Minibinder variants against a DeoR/GlpR family regulator

The target was a DeoR/GlpR family DNA-binding transcription regulator from Paenibacillaceae, possibly a single domain of it. The site spanned its N-terminal segment, several β-strands and the adjoining helices and loops.

Target sequence: MTNALNIASELASKQIPTIMTGGMLLESTHSLVGPIAAQSLSGMAFDRAFLGATGLSEEHGFSNSNLYEAEIKRIAIRQAKETTIVLDRTKFGARVLVSFAGLPDVDRIVTDLPPDGELARACAEAGVKIEAAE

Starting binder, 91 residues: HETEEIIRRFLRRDRVLFVGREQNRLIAAALKMLAKEADEHESEDDYLRFEIAFASELIANAKAHPKYFSPEQVERRENVRRELEAELAAR

Predicted starting complex, target first:
């Protein structure tokens, strides 16, 4: 299941059956949000969720530039047994408009370059597994 | 194509949710890692035991770091473990 047009397009090109949440399409993010999307997710249970983030900081956790998308991400975390955040290294140390999760709320991070310094220590203390993508 | 088949089998087995816009390359890498982790086990029972052990490790870490984990966050992780244990017991 997904709310993102780019992910739905990729899965369709690989002929993987995919459910979209429905809802209001945000022009800026090309993702579906709002009460229809929220209700679609709230009635389901998932084994795994993969979420993007616009920023990650030690103090403020994972953040998003859009309030509506942040709400959908909060619901996804509640409805999934395991949460993986996917973000590139440019997001480390960034904080944008609204936080949707702290480090203790997620289980894994997949990134192109693992963080260092205080952020790396915070992830380790929260038990978050950091995976490097090639 | 073996990697692609492992991913398809994983997506048929697990109920997977994707939320938000992110690079397709990173999403694909994350799927590949988790699908291979699941495929490395001899049976679904063995994979469930691995997941229960992983959940137990996370619970122990959360209890050891109370300044980072609220009681609600610990309870969430305990609920996940209970669901996995029930799933294994039902098999």
């Amino acid at each position: 299941m997904t709310n993102a047009l780019n992910i739905a397009s990729e899965l369709a090109s690989k002929q993987i059956p995919t459910i979209m949440t429905g809802g209001m399409l945000l022009e800026s993010t090309h993702s579906l949000v709002g009460p229809i999307a929220a209700q679609s997710l709230s009635g389901m249970a998932f084994d795994r969720a993969f979420l993007g983030a616009t920023g990650l900081s030690e103090e403020h956790g994972f953040s998003n530039s859009n309030l509506y998308e942040a709400e959908i991400k909060r619901i996804a975390i509640r409805q999934a047994k395991e949460t993986t955040i996917v973000l590139d290294r440019t997001k480390f140390g960034a904080r944008v408009l609204v936080s949707f999760a702290g480090l203790p709320d997620v289980d894994r991070i997949v990134t192109d370059l693992p963080p260092d310094g205080e952020l790396a220590r915070a992830c380790a203390e929260a038990g978050v597994k950091i995976e490097a993508a090639e | 194509h073996e990697t692609e088949e492992i991913i398809r089998r994983f997506l048929r087995r697990d109920r997977v949710l994707f939320v938000g816009r992110e690079q397709n390359r990173l999403i694909a890498a994350a799927l590949k890692m988790l699908a291979k982790e699941a495929d490395e086990h001899e049976s679904e029972d063995d994979y469930l035991r691995f997941e229960i052990a992983f959940a137990s490790e996370l619970i122990a870490n959360a209890k050891a770091h109370p300044k980072y984990f609220s009681p609600e966050q610990v309870e969430r992780r305990e609920n996940v473990r209970r669901e996995l244990e029930a799933e294994l017991a039902a098999r």

All structures and outcomes here were computed predictions, not laboratory measurements. Each mutant was made from the current lead, initially the starting binder, and compared with it. Changes always refer to the binder.

1. The predicted outcome of p.Arg21Tyr/p.Leu26Pro for target engagement was a loss. Loop residue Arg21 had only grazed the target, whereas Leu26 in helix 2 lay against target Val86 and Leu87. The mutant could not be placed reliably. Proline may have distorted the helix, though neither change was tested alone.

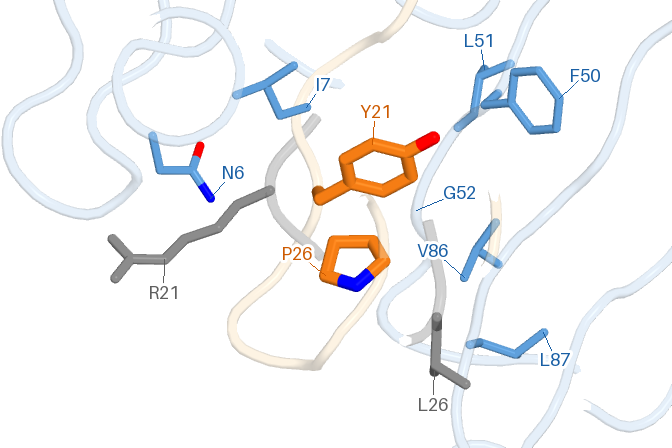
Close-up of p.Arg21Tyr/p.Leu26Pro near target Asn6, Val86 and Leu87, with old side chains gray, new ones orange and target residues blue. The close-ups each come from a single predicted structure, whose polar contacts are dashed; the text goes by what most predictions agree on, which may be fewer bonds.

2. With p.Leu17Arg/p.Asn24Gln in place, the binder was expected to bind worse. Leu17, on the binder's strand, had nestled among target Met1, Leu41, Phe46 and Ala76, while Asn24 hydrogen-bonded to target Asn6. No dependable complex emerged, perhaps because a long, charged arginine suited that nonpolar pocket poorly.

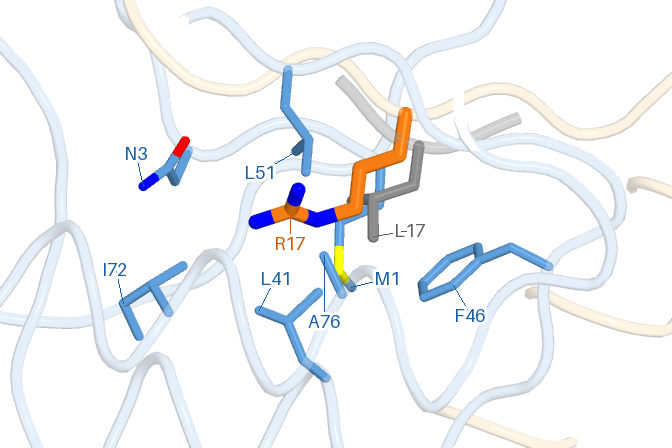
Close-up of p.Leu17Arg with target Met1, Leu41, Phe46 and Ala76.

3. Relative to the current lead, p.Val19Lys/p.Met33Arg seemed to disfavor the modelled complex. Strand residue Val19 had contacted target Leu51, Ile72 and Lys73, and Met33 in helix 2 covered target Val110. The binding mode became uncertain. Both changes put charge into nonpolar contacts, so either could have been responsible.

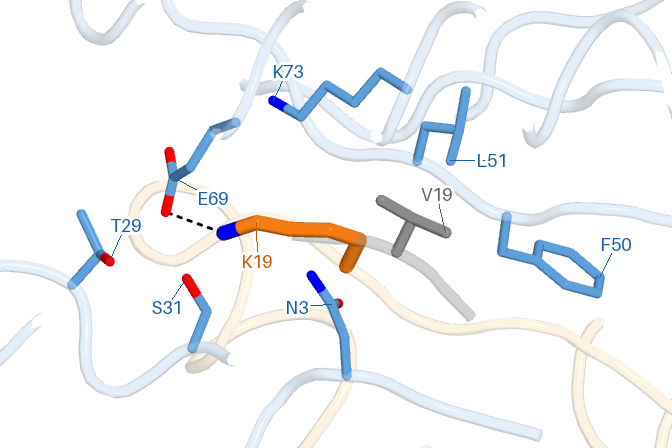
Close-up of p.Val19Lys with target Phe50, Leu51 and Lys73.

4. Our model suggested that p.Arg13Met/p.Leu17Tyr/p.Arg21Gln/p.Glu87Asn hindered recognition. Binder Arg13 and Arg21 had made only marginal contact, and Glu87 in helix 4 formed a salt bridge with target Lys81. No reliable arrangement was found. Tyrosine may have overfilled the Leu17 pocket, but the changes could not be separated.

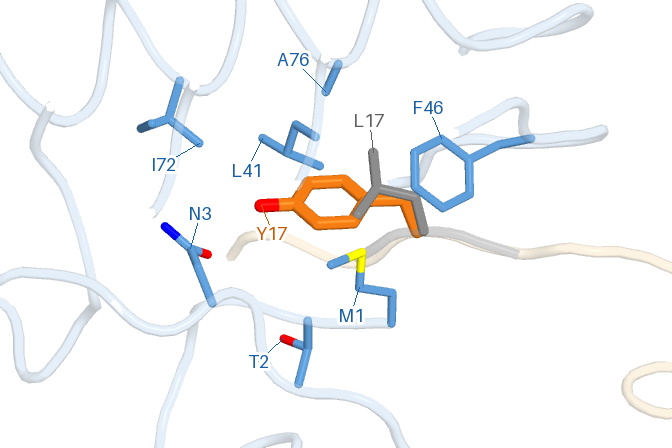
Close-up of p.Leu17Tyr with target Met1, Leu41, Phe46 and Ile72.

5. With p.Val19Thr/p.Glu37Tyr in place, predicted binding was weaker than for the current lead. Threonine kept valine's shape but brought a hydroxyl to a largely nonpolar spot, while tyrosine removed the charge that paired helix 2 with target Arg108. Either might explain why the mutant found no convincing position.

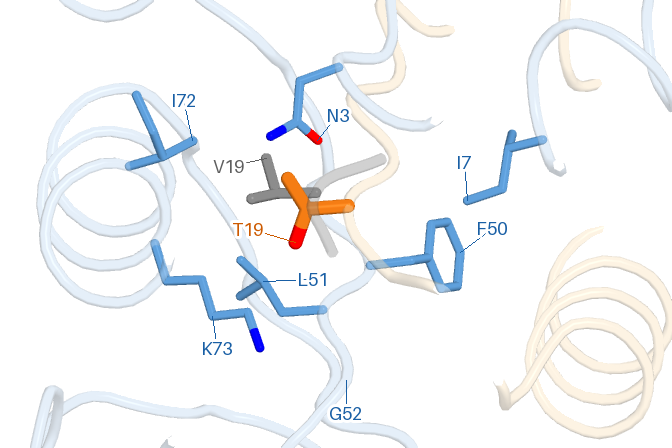
Close-up of p.Val19Thr with target Leu51, Ile72 and Lys73.

6. The computed outcome of p.Val16Leu/p.Phe18Met/p.Leu26Phe/p.Ala29Leu was a loss of engagement. Strand residues Val16 and Phe18 had rested on target Phe50, Leu26 on target Val86, and Ala29 on target Ala133. The complex was left unresolved although every replacement was hydrophobic, suggesting that shape also mattered.

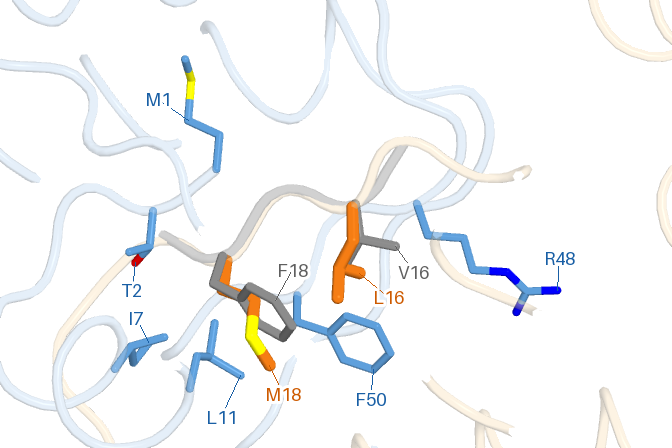
Close-up of p.Phe18Met/p.Val16Leu with target Ile7, Leu11 and Phe50.

7. With p.Ala30Gln in place, the binder plausibly bound worse in the model. Ala30 had held helix 2 close against target Phe50 and Val110. This change alone prevented reliable placement, probably because the gap had no room for a longer, polar side chain.

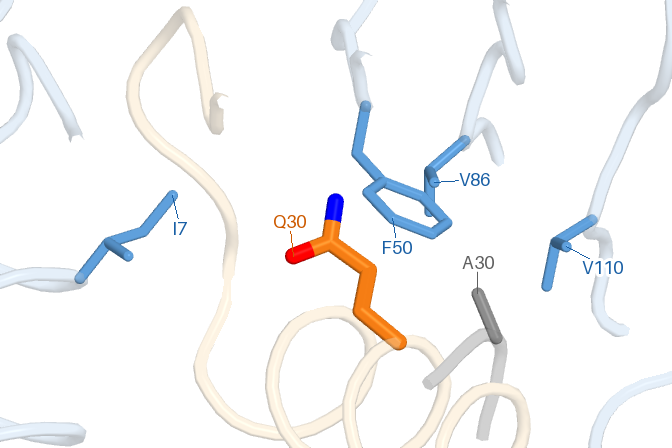
Close-up of p.Ala30Gln with target Phe50, Val86 and Val110.

8. Relative to the current lead, p.Asn24Tyr/p.Glu51Thr seemed to favor the modelled complex. At the start of helix 2, Tyr24 traded a hydrogen bond to target Asn6 for contact with target Ile7 and Glu10. In helix 3, Thr51 gave up a salt bridge to target Arg48 but also removed a negative charge near target Glu82. Broader packing or reduced repulsion could have helped, and both changes were carried forward.

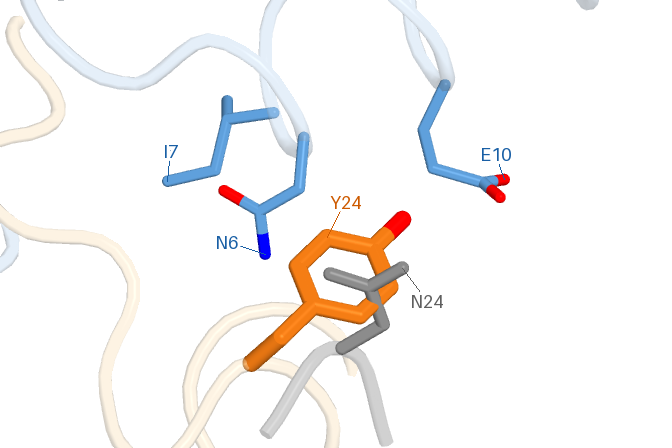
Close-up of p.Asn24Tyr with target Asn6, Ile7 and Glu10.

9. Our model suggested that p.Arg13Ile/p.Glu22Arg greatly hindered recognition. Arg13 in helix 1 had only brushed target Asp47, while loop residue Glu22 paired with target Lys73, near target Glu69. No trustworthy complex remained. Arginine's bulk or positive charge beside that lysine was a possible cause, though not isolated.

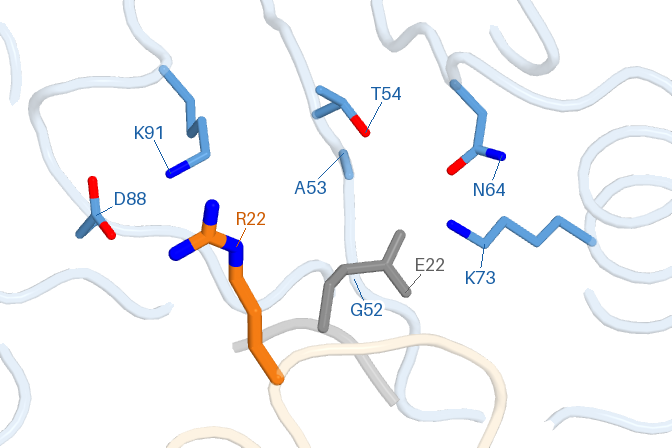
Close-up of p.Glu22Arg with target Gly52, Lys73 and Asp88.

10. With p.Phe18Arg in place, predicted binding was far weaker. The ring of Phe18 had lain against target Ile7 and Phe50, while its backbone bonded to the target's first residues. The mutant had no dependable placement, consistent with a charge disrupting a hydrophobic anchor.

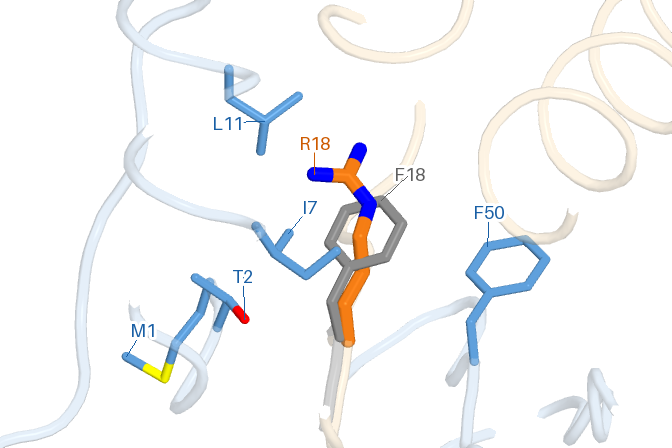
Close-up of p.Phe18Arg with target Ile7, Leu11 and Phe50.

11. The predicted outcome of p.Glu22Val was essentially no change. Valine lost both the salt bridge to target Lys73 and the repulsion from target Glu69, and gained contact with target Val86 and a backbone hydrogen bond to target Asn6. These effects apparently balanced, so the salt bridge looked dispensable. The current lead was kept.

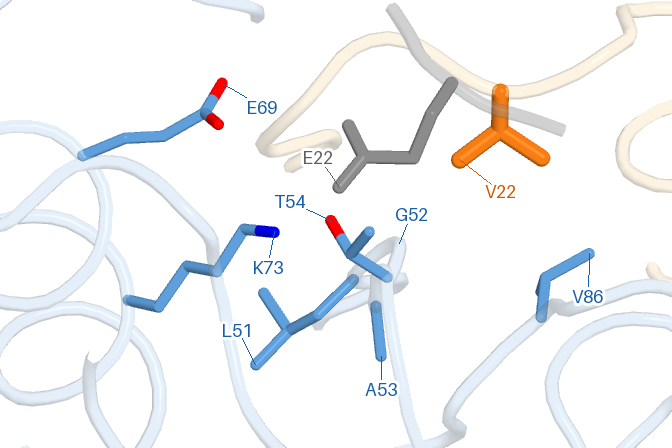
Close-up of p.Glu22Val with target Glu69, Lys73 and Val86.

12. With p.Val19Trp/p.Ala29Phe in place, the binder was expected to bind much worse. Val19 had fitted against target Leu51 and Ile72, whereas Ala29 now scarcely reached target Ala133. The mutant could not be positioned with confidence. Tryptophan probably crowded the strand, although phenylalanine may have contributed.

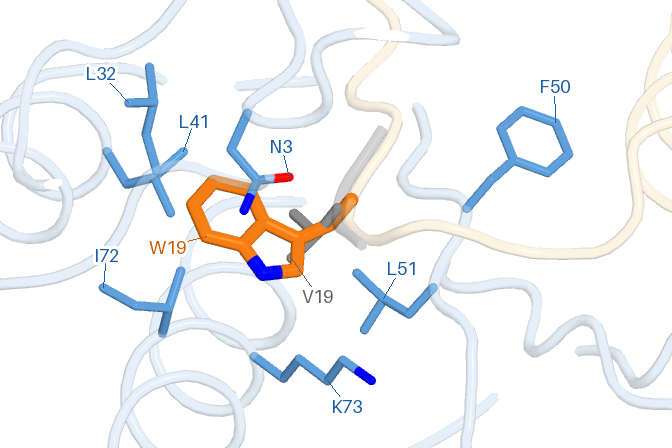
Close-up of p.Val19Trp with target Leu51, Ile72 and Lys73.

13. Relative to the current lead, p.Leu58Gln/p.Tyr68Arg seemed to favor the predicted complex. Gln58 in helix 3 replaced leucine's packing with a hydrogen bond to the backbone of target Gly127. Loop residue Arg68 turned a hydrogen bond with target Glu125 into a salt bridge and also touched target Ala122. Polar partners apparently suited this acidic edge, and the pair was carried forward.

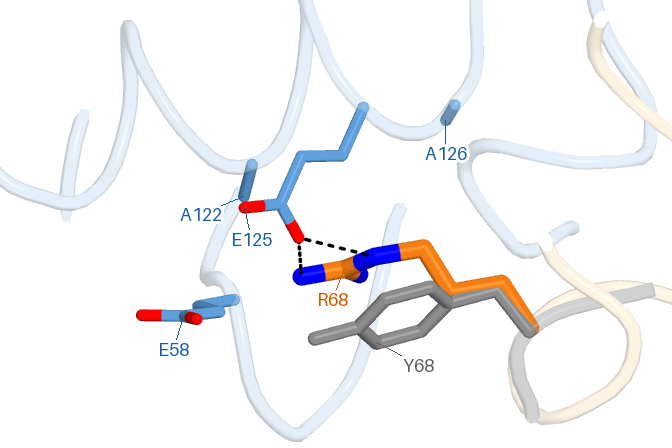
Close-up of p.Tyr68Arg with target Glu58, Ala122 and Glu125.

14. Our model suggested that p.Arg21Gly enhanced recognition. Arg21 had by then reached target Thr29, whereas glycine instead made a backbone hydrogen bond to target Asn6. Its flexibility may have let the loop after the strand settle more comfortably. This mutant became the current lead.

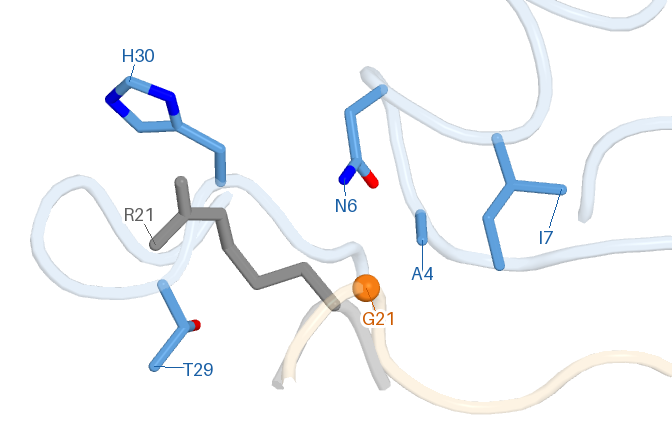
Close-up of p.Arg21Gly with target Asn6, Thr29 and His30.

15. With p.Met33Ile/p.Phe54Trp in place, predicted binding was about the same. Ile33 kept methionine's contacts with target Val110 and Glu131. In helix 3, Trp54 met target Lys129, where phenylalanine had touched target Glu82 and Asp107. This looked like an even exchange, and the current lead stood.

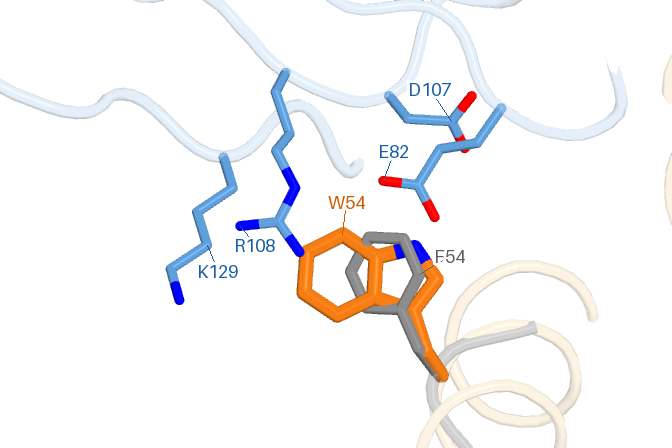
Close-up of p.Phe54Trp with target Glu82, Asp107 and Lys129.

16. The computed outcome of p.Asp14Tyr/p.Met33Ile/p.Phe54Trp/p.Lys67Glu was an improvement. Ile33 and Trp54 behaved as in mutant 15, which pointed to the two added loop changes. Tyr14 lost a salt bridge to target Arg48 but stayed against target Asp47 without repelling it, a plausible benefit. Glu67, replacing a lysine with no stable contact, sat near the like charge of target Glu125, which explained no gain. Neither was isolated, and all four changes were carried forward.

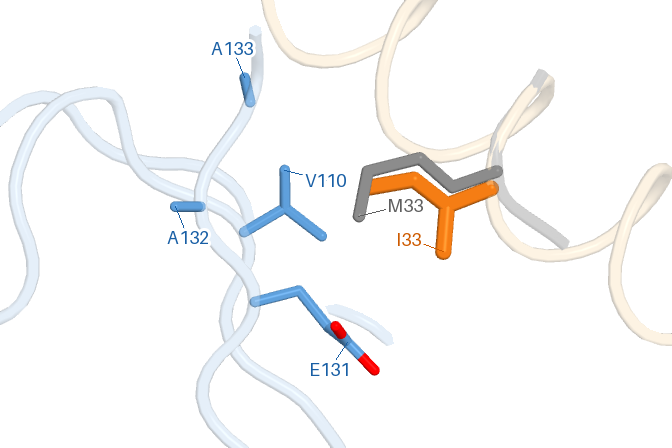
Close-up of p.Met33Ile with target Val110, Glu131 and Ala132.

17. With p.Val74Ile/p.Arg77Lys in place, the binder was predicted to bind about equally well. Position 74 in helix 4 made no lasting target contact with either residue. Lys77 lost arginine's salt bridge to target Asp107 and its hydrogen bonds to the backbone of target Pro104 and Val106. The contacts did not explain why this cost so little. Neither change was kept.

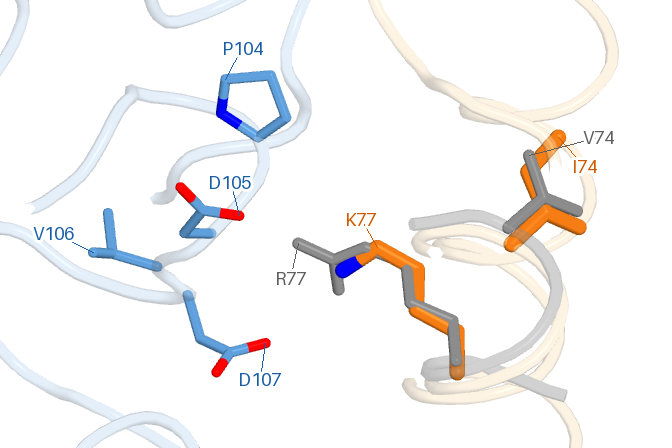
Close-up of p.Arg77Lys/p.Val74Ile with target Pro104, Val106 and Asp107.

18. Relative to the current lead, p.Ile27Pro seemed to strongly disfavor the modelled complex. Ile27 had bridged target Ile7 and Val86. Proline kept the former and reached target Glu10 but lost Val86, and binder Phe18 lost its backbone bond to target Asn3. Lost packing and strain in helix 2 were likely causes.

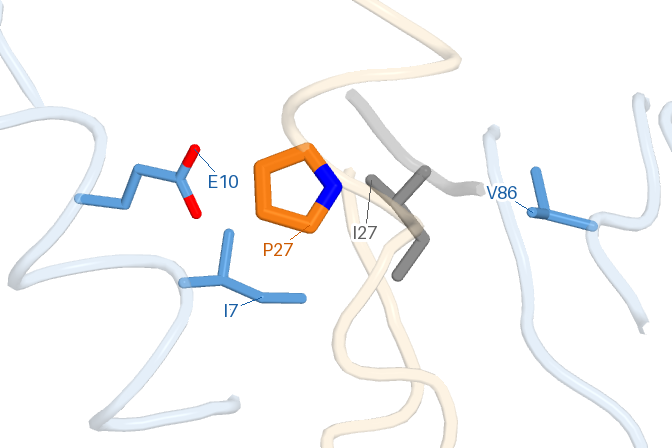
Close-up of p.Ile27Pro with target Ile7, Glu10 and Val86.

19. Our model suggested that p.Leu17Thr/p.Asn61Arg did not appreciably affect recognition. Thr17 filled less of the pocket but kept the strand pairing and hydrogen-bonded to the backbone of target Met1. In helix 3, Arg61 exchanged a hydrogen bond to target Glu125's backbone for contact with target Ala126 and Gly127. Position 17 thus appeared to accept a smaller residue. The current lead was retained.

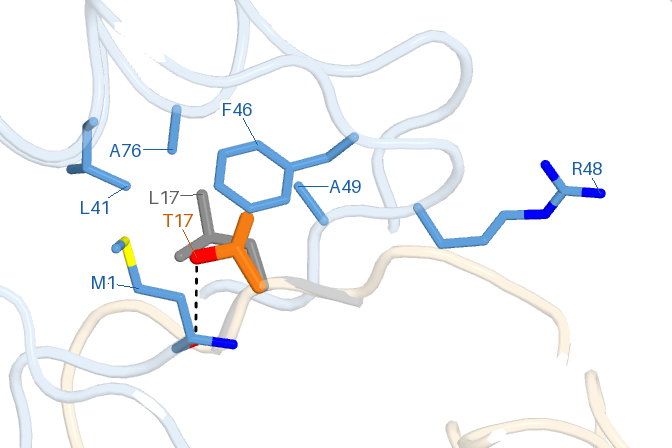
Close-up of p.Leu17Thr with target Met1, Phe46 and Ala49.

The best design was mutant 16, predicted to bind far better than the start and with a confidently modelled interface. It carried p.Asp14Tyr/p.Arg21Gly/p.Asn24Tyr/p.Met33Ile/p.Glu51Thr/p.Phe54Trp/p.Leu58Gln/p.Lys67Glu/p.Tyr68Arg.

Final sequence: HETEEIIRRFLRRYRVLFVGGEQYRLIAAALKILAKEADEHESEDDYLRFTIAWASEQIANAKAHPERFSPEQVERRENVRRELEAELAAR

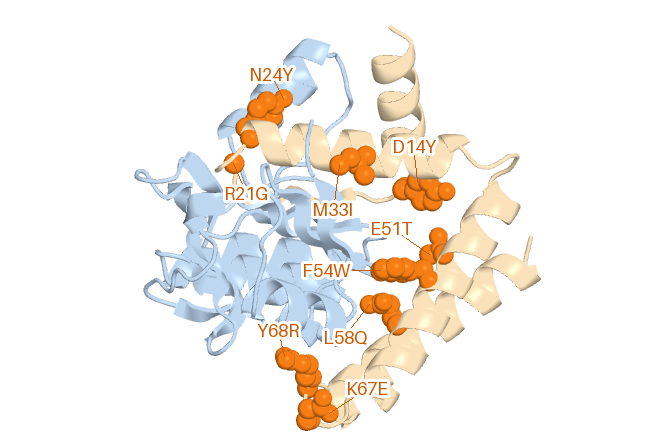
The whole final complex, with the target pale blue, the binder pale orange and side chains differing from the start as orange spheres.

Overall, the predictions favored a binder strand, residues 16 to 19, paired through its backbone with the target's N-terminus and with target Arg48 and Phe50. They favored phenylalanine at binder position 18, valine at 19, and leucine or the smaller threonine at 17, followed by a flexible glycine at 21. Helix 2 fared best with hydrophobic residues at 26 and 27 over target Val86 and a small alanine at 30 against target Phe50 and Val110.

At the edges, the favored combinations placed binder Tyr24 by target Glu10, an uncharged residue at 14 by target Asp47, Gln58 by target Gly127 and Arg68 by target Glu125, although none was tested alone. Several peripheral salt bridges proved expendable in the model. The predictions argued against charge or extra bulk at binder positions 17 to 19, glutamine at 30, and proline within helix 2.